Fitting a minibinder to the serine-protein kinase RsbW

The site on RsbW from Aneurinibacillus posed a problem of mixed chemistry. Its helices presented leucine, isoleucine and cysteine side chains alongside both acidic and basic residues. A binder had to cover the greasy surface without leaving nearby charges buried and unpaired.

Target sequence: MNHTDVRKYTITKKLDICQVLDITGEVARSAGFTSKESLLLCLAAEEACTNAYEYITQNGQENFHMYWMIFPDRLVMEVTEPGDCFSITLRQETNDQSRGRGIQLILNIMDEVRLNFTKSSLSVVMEKRKVGIPI

Starting binder, 65 residues: NREKLLKQLEFYFELFDFGVKYYPRKIKENPENAEEYIKEFKEFVEEVEEDISSIIRKLEEVLKQ

Here is the predicted structure of the unmutated complex.
């Protein structure tokens, strides 16, 4: 009851990231973000999904998931991939210098980025507040 | 400072590169809505150009000392 809509999409192939961009654009517009903000959200979603796609490909996993959660004052996007804390940490240490984009691009776009771990998964949770909406 | 301005410029070039791939795809895939996507693309180009020009002017000021 804390949000008006939740959407889920499963990414299996690299081409599925194009669908993530289409969904993100639709969700951002319905939430009332400007065209520029919507494009920025798509860029952040692409970066997060590309990172997750490279991880699952390198580690032989079949898929990962993207979620969109619309709140009255913000959009939350979540990318959930299989893996444990050790595997994710090792991946980040080996890949930080080779990408040129990394998490910094996402941090430049989103108001908040959190990492949630379980025994078998890592979630990257990204939050963007609507412009001009205070607490 | 100069390093912060250069990083901002890099960010906007990344955004521009993304948008020039994104909008032509949307236009091609959505012929019934192509006019609206073309309008959005034009607005995108204008806004990014303005932002980049502003950063470049700030860099010029820093280099003048």
């Amino acid at each position: 009851m804390n949000h008006t809509d939740v959407r889920k999409y499963t990414i299996t192939k690299k081409l599925d990231i194009c669908q993530v961009l289409d969904i993100t654009g639709e969700v951002a517009r319905s939430a009332g973000f400007t065209s520029k903000e919507s494009l920025l959200l798509c860029l952040a979603a692409e970066e997060a999904c590309t990172n997750a796609y490279e991880y699952i490909t390198q580690n032989g996993q079949e898929n990962f998931h993207m979620y969109w959660m619309i709140f009255p004052d913000r959009l939350v996007m979540e990318v959930t991939e299989p893996g444990d804390c050790f595997s994710i940490t090792l991946r980040q240490e080996t890949n930080d210098q080779s990408r040129g984009r990394g998490i910094q691009l996402i941090l430049n776009i989103m108001d908040e980025v959190r990492l949630n771990f379980t025994k078998s998964s890592l979630s990257v949770v990204m939050e963007k507040r609507k412009v001009g909406i205070p607490i | 400072n100069r390093e912060k301005l250069l990083k901002q410029l890099e960010f906007y070039f990344e955004l521009f590169d993304f948008g020039v791939k994104y909008y032509p795809r949307k236009i091609k895939e959505n012929p019934e809505n192509a006019e609206e996507y073309i309008k959005e693309f034009k607005e995108f180009v204008e806004e990014v150009e303005e932002d980049i020009s502003s950063i470049i002017r700030k860099l010029e000021e820093v280099l003048k000392q």

All structures and outcomes here came from model predictions, and none from experiment. The binder's first helix lay against the target's hydrophobic residues, while its second reached Arg29, Lys36 and Leu39 of the target. A script made replacements in the binder, and each mutant was compared with the parent sequence, meaning the best design up to that point.

1. F11Y/E14D/F18M/R25Q altered the first helix. Phe11 had packed on target Leu40, Leu105, Asn108 and Ile109, and Phe18 on target Leu21, Leu39, Cys42, Leu43 and Glu46. Glu14 and Arg25 had formed salt bridges with target Arg101 and Asp22, respectively. Carrying these replacements, the binder was predicted to interact far more weakly than the parent sequence. No reliable pose emerged, and the loss could not be assigned to any one change.

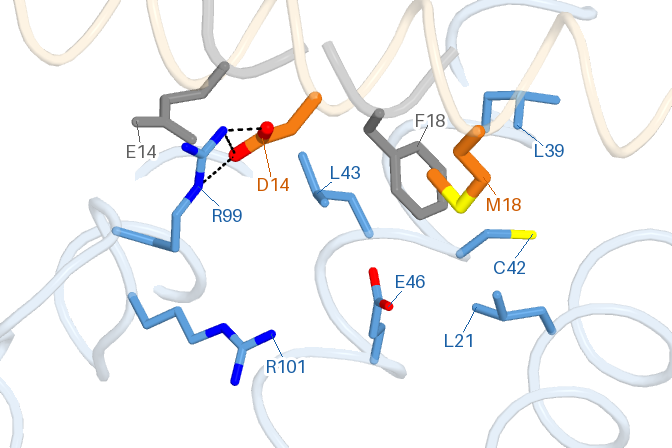
F18M and E14D near target Leu39, Leu43 and Arg101, with old side chains gray, new ones orange and target residues blue. In every panel, a dashed line is a polar contact in that particular model; some don't hold up in repeat predictions, and the text doesn't count them.

2. E14L alone replaced the glutamate paired with target Arg101. The computed verdict was detrimental. Leu14 found no steady contact, so a salt bridge had apparently been given up for nothing in return.

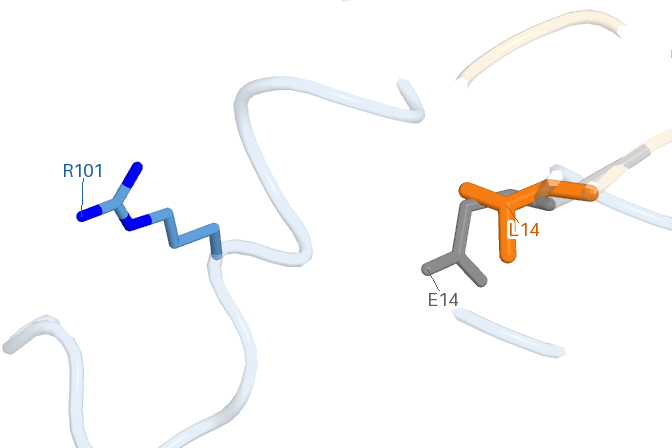
E14L beside target Arg101.

3. V48A shortened a second-helix residue that had no steady contact with the target. Under V48A, predicted affinity moved upward, and this mutant became the parent sequence. Ala48 stayed off the interface, but binder Glu40 gained packing on target Ser35, and binder Glu47 a salt bridge with target Lys36. The smaller side chain may have let the helix settle differently.

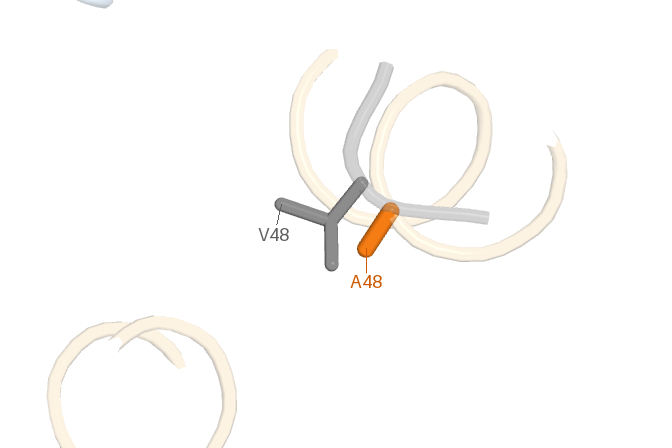
V48A, with no target residue close enough to draw.

4. L15F/D51N changed a leucine lying on target Leu39, Leu40 and Leu43, and an aspartate that by then only grazed target Lys36. Predicted binding was down. Phe15 reached Lys36 but not Leu43, and Asn51 still grazed Lys36. The pose shifted, breaking the Arg101 salt bridge and the Ser35 contact, which may explain the loss without showing which replacement caused it.

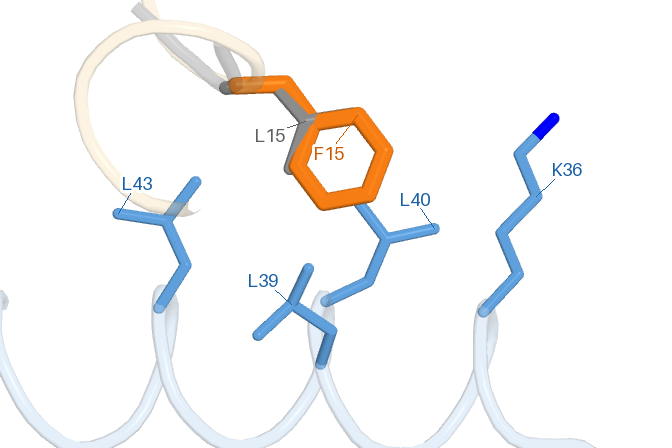
L15F among target Lys36, Leu39, Leu40 and Leu43.

5. R25N replaced the arginine paired with target Asp22. The modelled interaction was far weaker than that of the parent sequence. Asn25, short and neutral, made no steady contact. Since nothing else was replaced, this suggested that the position needed arginine's reach, its charge, or both.

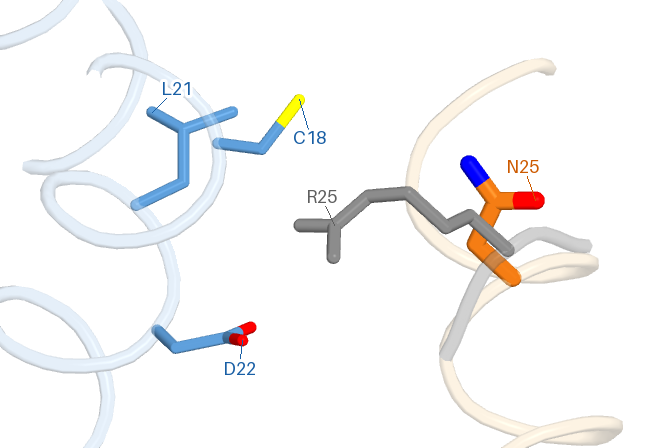
R25N near target Cys18, Leu21 and Asp22.

6. E14I/L15F changed Glu14, which had paired with target Arg101 and touched Leu105, and Leu15, which had lain on target Leu39, Leu40 and Leu43. The predicted verdict was beneficial, and both replacements were carried forward. Ile14 packed on Arg101 and Leu105, while Phe15 kept the leucine contacts and added Lys36. Binder Phe11 regained target Leu40, although binder Glu40 left target Ser35. Broader nonpolar packing probably outweighed the lost salt bridge, but neither replacement was tested alone.

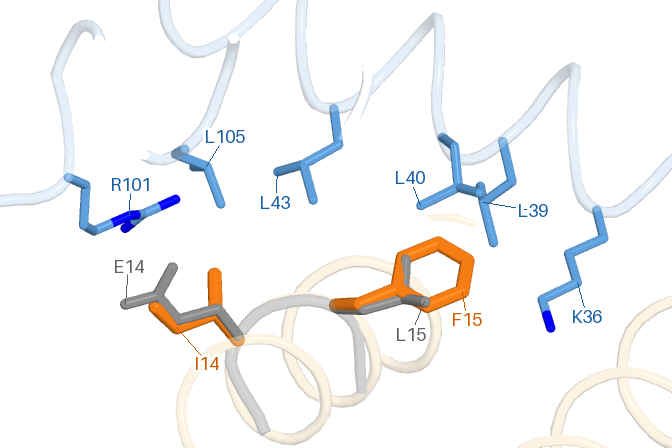
L15F and E14I against target Lys36, Leu39, Leu40, Leu43, Arg101 and Leu105.

7. I14G/Y23W removed the side chain resting on target Arg101 and Leu105 and enlarged a ring that brushed target Leu39. Predicted affinity hardly moved, so the parent sequence stayed. Gly14 lost its contacts, and Trp23 only skimmed target Arg29 and Leu39. Binder Tyr22 gained target Leu21, and binder Glu40 hydrogen-bonded to target Ser35. Either these gains compensated or position 14 contributed little.

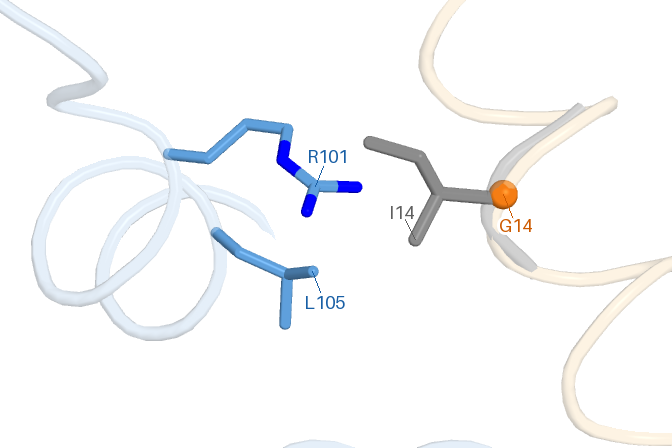
I14G beside target Arg101 and Leu105.

8. Y22I exchanged a ring packed on target Leu39 for a branched aliphatic group. Computed binding was down. Ile22 still touched Leu39, so the contacts did not explain the result, though a ring may cover this surface more fully.

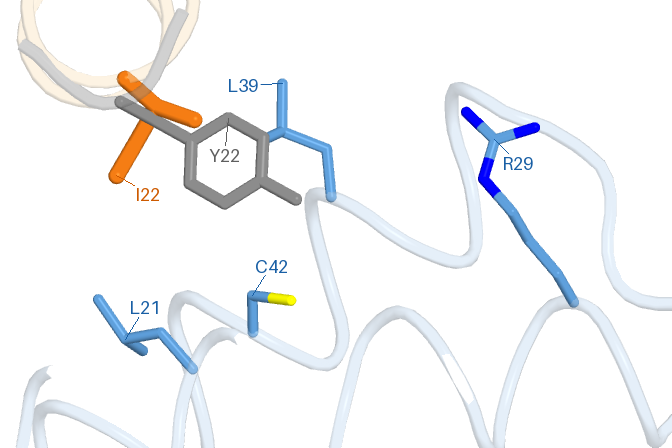
Y22I near target Leu21, Arg29, Leu39 and Cys42.

9. F18I/K26D changed the ring seated among target Leu21, Leu39, Cys42, Leu43 and Glu46, and a lysine paired with target Asp22. The predicted interaction was much weaker than that of the parent sequence, and no pose could be trusted. Isoleucine may have filled the pocket poorly, and Asp26 would have set a negative charge against Asp22.

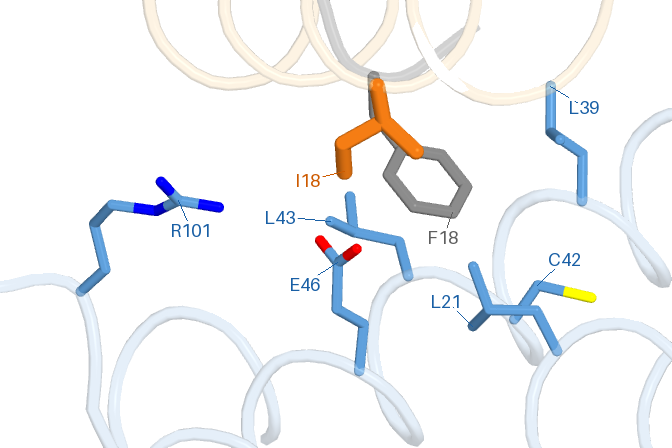
F18I, overlaid on the parent's pose, near target Leu21, Leu39, Cys42, Leu43 and Glu46.

10. F18M/R25H changed the same pocket ring and the arginine paired with target Asp22. The computed verdict was strongly detrimental. Met18 touched the same residues as phenylalanine had, His25 made a hydrogen bond to Asp22, and binder Ile14 gained target Leu43. Keeping the same neighbors was evidently insufficient: methionine lacks a rigid, flat face, histidine is mostly uncharged, and either difference could have mattered.

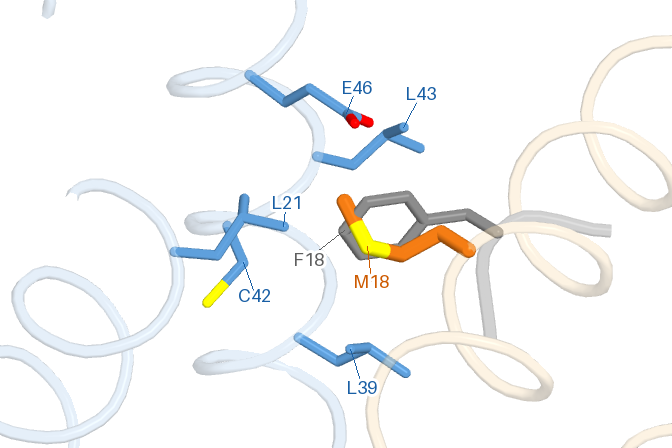
F18M among target Leu21, Leu39, Cys42, Leu43 and Glu46.

11. F18R alone replaced the ring that packed on the target's leucines, Cys42 and Glu46. Under F18R, predicted affinity fell steeply, and the model found no dependable pose. Although Glu46 offered an opposite charge, burying arginine in a mostly nonpolar pocket was probably too costly.

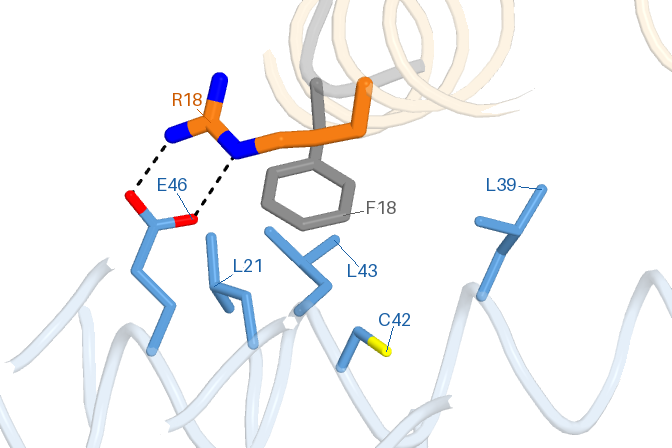
F18R near target Leu21, Leu39, Cys42, Leu43 and Glu46.

12. F15Y/E40D added a hydroxyl to the ring on target Lys36, Leu39, Leu40 and Leu43, and shortened the acid paired with target Arg29. Predicted binding was down. Asp40 kept the salt bridge, whereas Tyr15 lost Leu43. The hydroxyl may have suited the leucines poorly, although the shorter acid could also have contributed.

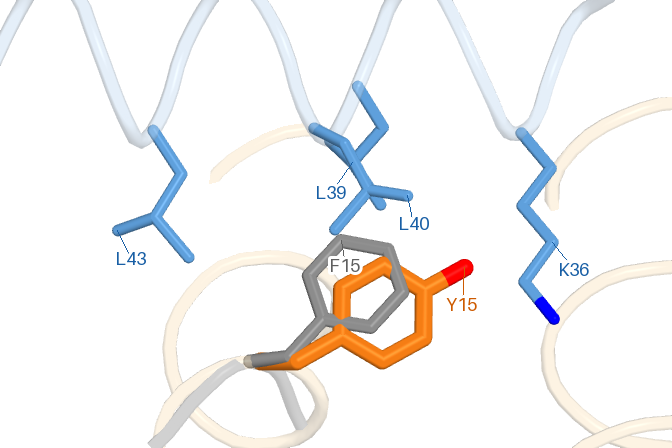
F15Y against target Lys36, Leu39, Leu40 and Leu43.

13. E40Y/D51Y replaced second-helix acids that formed salt bridges with target Arg29 and Lys36, respectively. The modelled interaction was far weaker than that of the parent sequence. Tyr40 packed on target Ser35, Tyr51 found no steady partner, and binder Phe11 lost target Leu40. Bulky neutral rings seemed poor substitutes for acids along this basic edge.

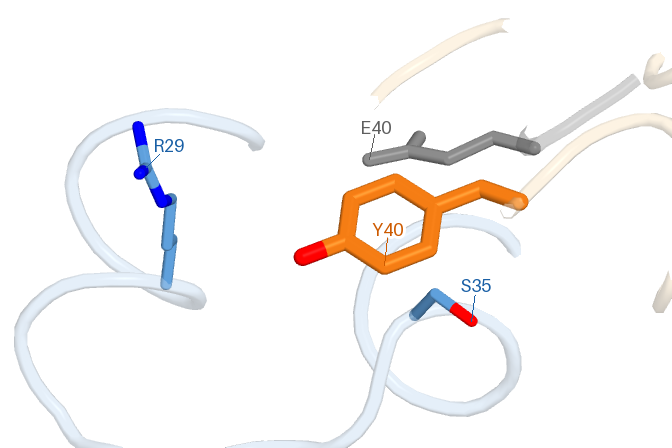
E40Y near target Arg29 and Ser35.

14. F13G/K28R/E40Q/F44A changed Phe13 and Lys28, neither in steady contact with the target, along with Glu40, paired with target Arg29, and Phe44, packed on target Leu39. The predicted verdict was beneficial, and this mutant became the parent sequence. Gly13 and Arg28 stayed off the interface, Gln40 packed on Arg29, and Ala44 met target Ser35 and Lys36. Binder Tyr22 gained target Leu21 and Cys42, and binder Glu43 hydrogen-bonded to Ser35, while Phe15 lost target Leu43. Removing bulk may have let the second helix approach more closely, but no single replacement could be credited.

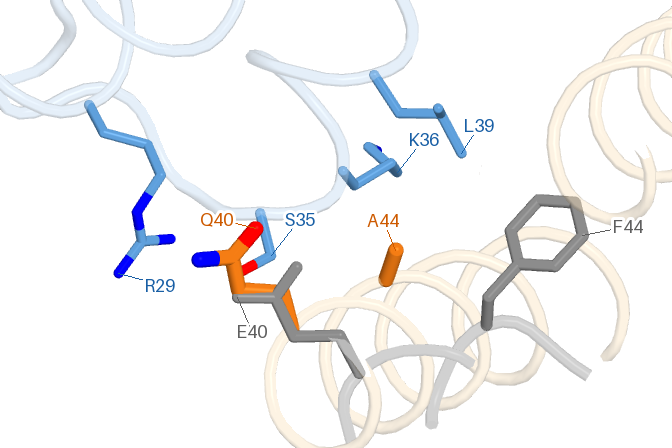
F44A and E40Q near target Arg29, Ser35, Lys36 and Leu39.

15. F15K/F18Y changed the ring on target Lys36, Leu39 and Leu40 together with the pocket ring beside target Cys42 and Leu43. Predicted affinity dropped sharply, with no reliable pose. Lys15 would have brought a positive charge near Lys36, and Tyr18 a hydroxyl into a largely greasy pocket; either could have been responsible.

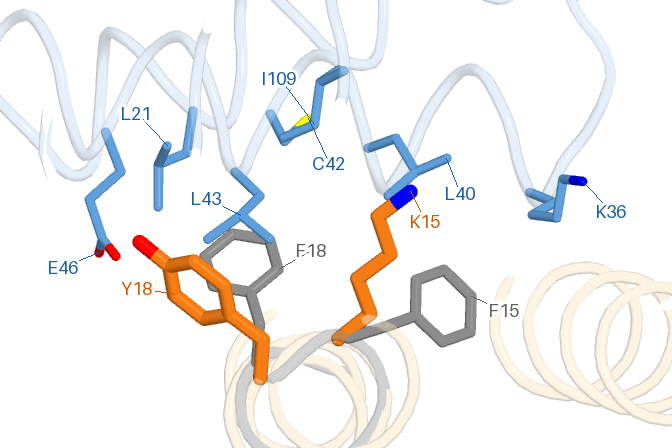
F18Y and F15K, overlaid on the parent's pose, near target Leu21, Lys36, Leu40, Cys42 and Leu43.

16. I38L swapped isomers at a second-helix position with no steady target contact. Computed binding was essentially flat, and the parent sequence stayed. Leu38 also made no contact, as suited a conservative change away from the interface.

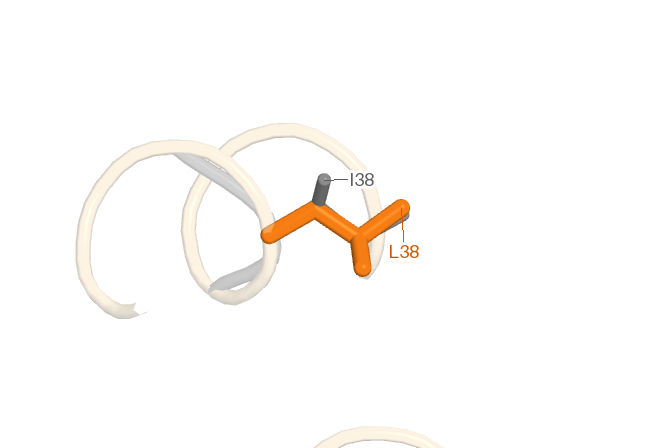
I38L, with no target residue within drawing range.

17. A44Y/D51Y replaced the alanine against target Ser35 and Lys36 and the aspartate paired with Lys36. The predicted interaction was much weaker than that of the parent sequence, and the pose was uncertain. Tyr44 may have crowded the closely fitted helix, though phenylalanine had once been accommodated there. D51Y, shared with mutant 13, was also suspect because it removed a charge partner for Lys36.

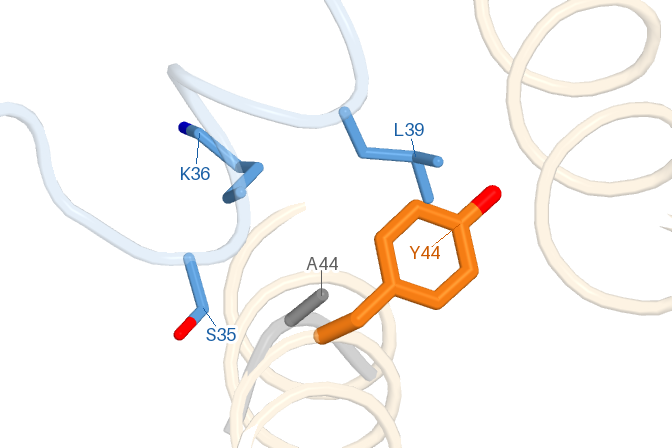
A44Y, overlaid on the parent's pose, near target Ser35, Lys36 and Leu39.

18. F18W/G19S/R25T/Q40I changed the pocket ring, a glycine grazing target Leu39, the arginine on target Cys18 and Asp22, and the glutamine on target Arg29. The computed verdict was strongly detrimental. Trp18 hydrogen-bonded to target Glu46 but lost Leu21, Ser19 and Thr25 made no steady contact, and Ile40 packed on target Arg29 and Ser35. Binder Phe15 lost target Lys36 and Tyr22 lost target Cys42, although binder Glu29 no longer sat near the like charge of Asp22. Losing Arg25, already costly in mutant 5, was a likely contributor.

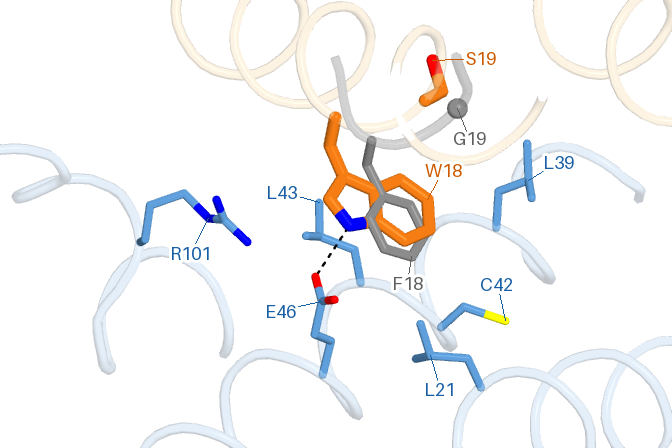
F18W and G19S near target Leu21, Leu39, Cys42, Leu43 and Glu46.

19. N30D added a charge to a binder loop position that had no steady target contact. Predicted affinity barely moved, and the replacement was not kept. Asp30 likewise remained clear of the target.

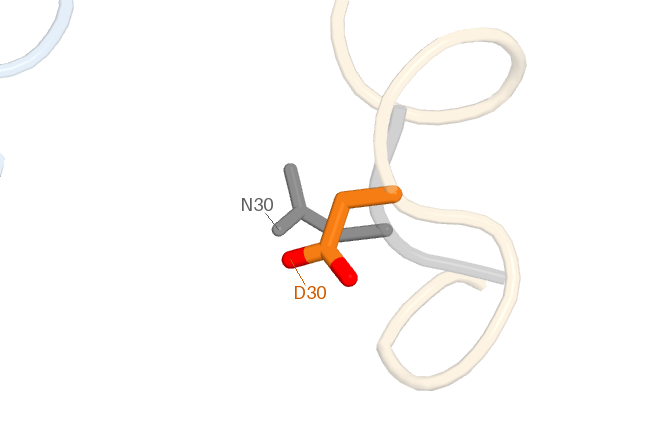
N30D, with no target residue near enough to show.

The best design overall was mutant 14, carrying F13G/E14I/L15F/K28R/E40Q/F44A/V48A. It was predicted to bind far better than the start, with a confidently modelled interface.

Final sequence: NREKLLKQLEFYGIFFDFGVKYYPRKIRENPENAEEYIKQFKEAVEEAEEDISSIIRKLEEVLKQ

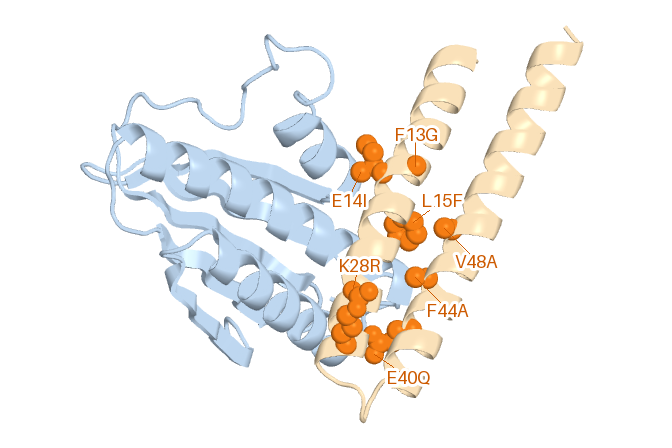
The final complex, with the target pale blue, the binder pale orange and side chains that differ from the start as orange spheres.

The predictions favored a first helix with aromatic side chains at binder positions 11, 15, 18 and 22, covering target Leu21, Leu39, Leu40, Cys42, Leu43, Leu105 and Ile109. Phe18 appeared especially demanding: every mutant that changed it fared far worse, though only arginine was tested alone. Position 14 accepted isoleucine against target Leu105 but seemed less essential. Target Asp22 called for positive charge, from Arg25 above all and probably from Lys26.

On the second helix, the predictions favored small residues at 48 and perhaps 44, with acidic or polar groups facing the target's basic edge. Binder Glu36 and Gln40 met target Arg29, binder Glu43 met Ser35, and binder Glu47 and Asp51 met Lys36. The changes to avoid were charge in the Phe18 pocket, shortening Arg25, losing the ring at 22 and, with less certainty about each, polar groups at 15 and tyrosines along the second helix.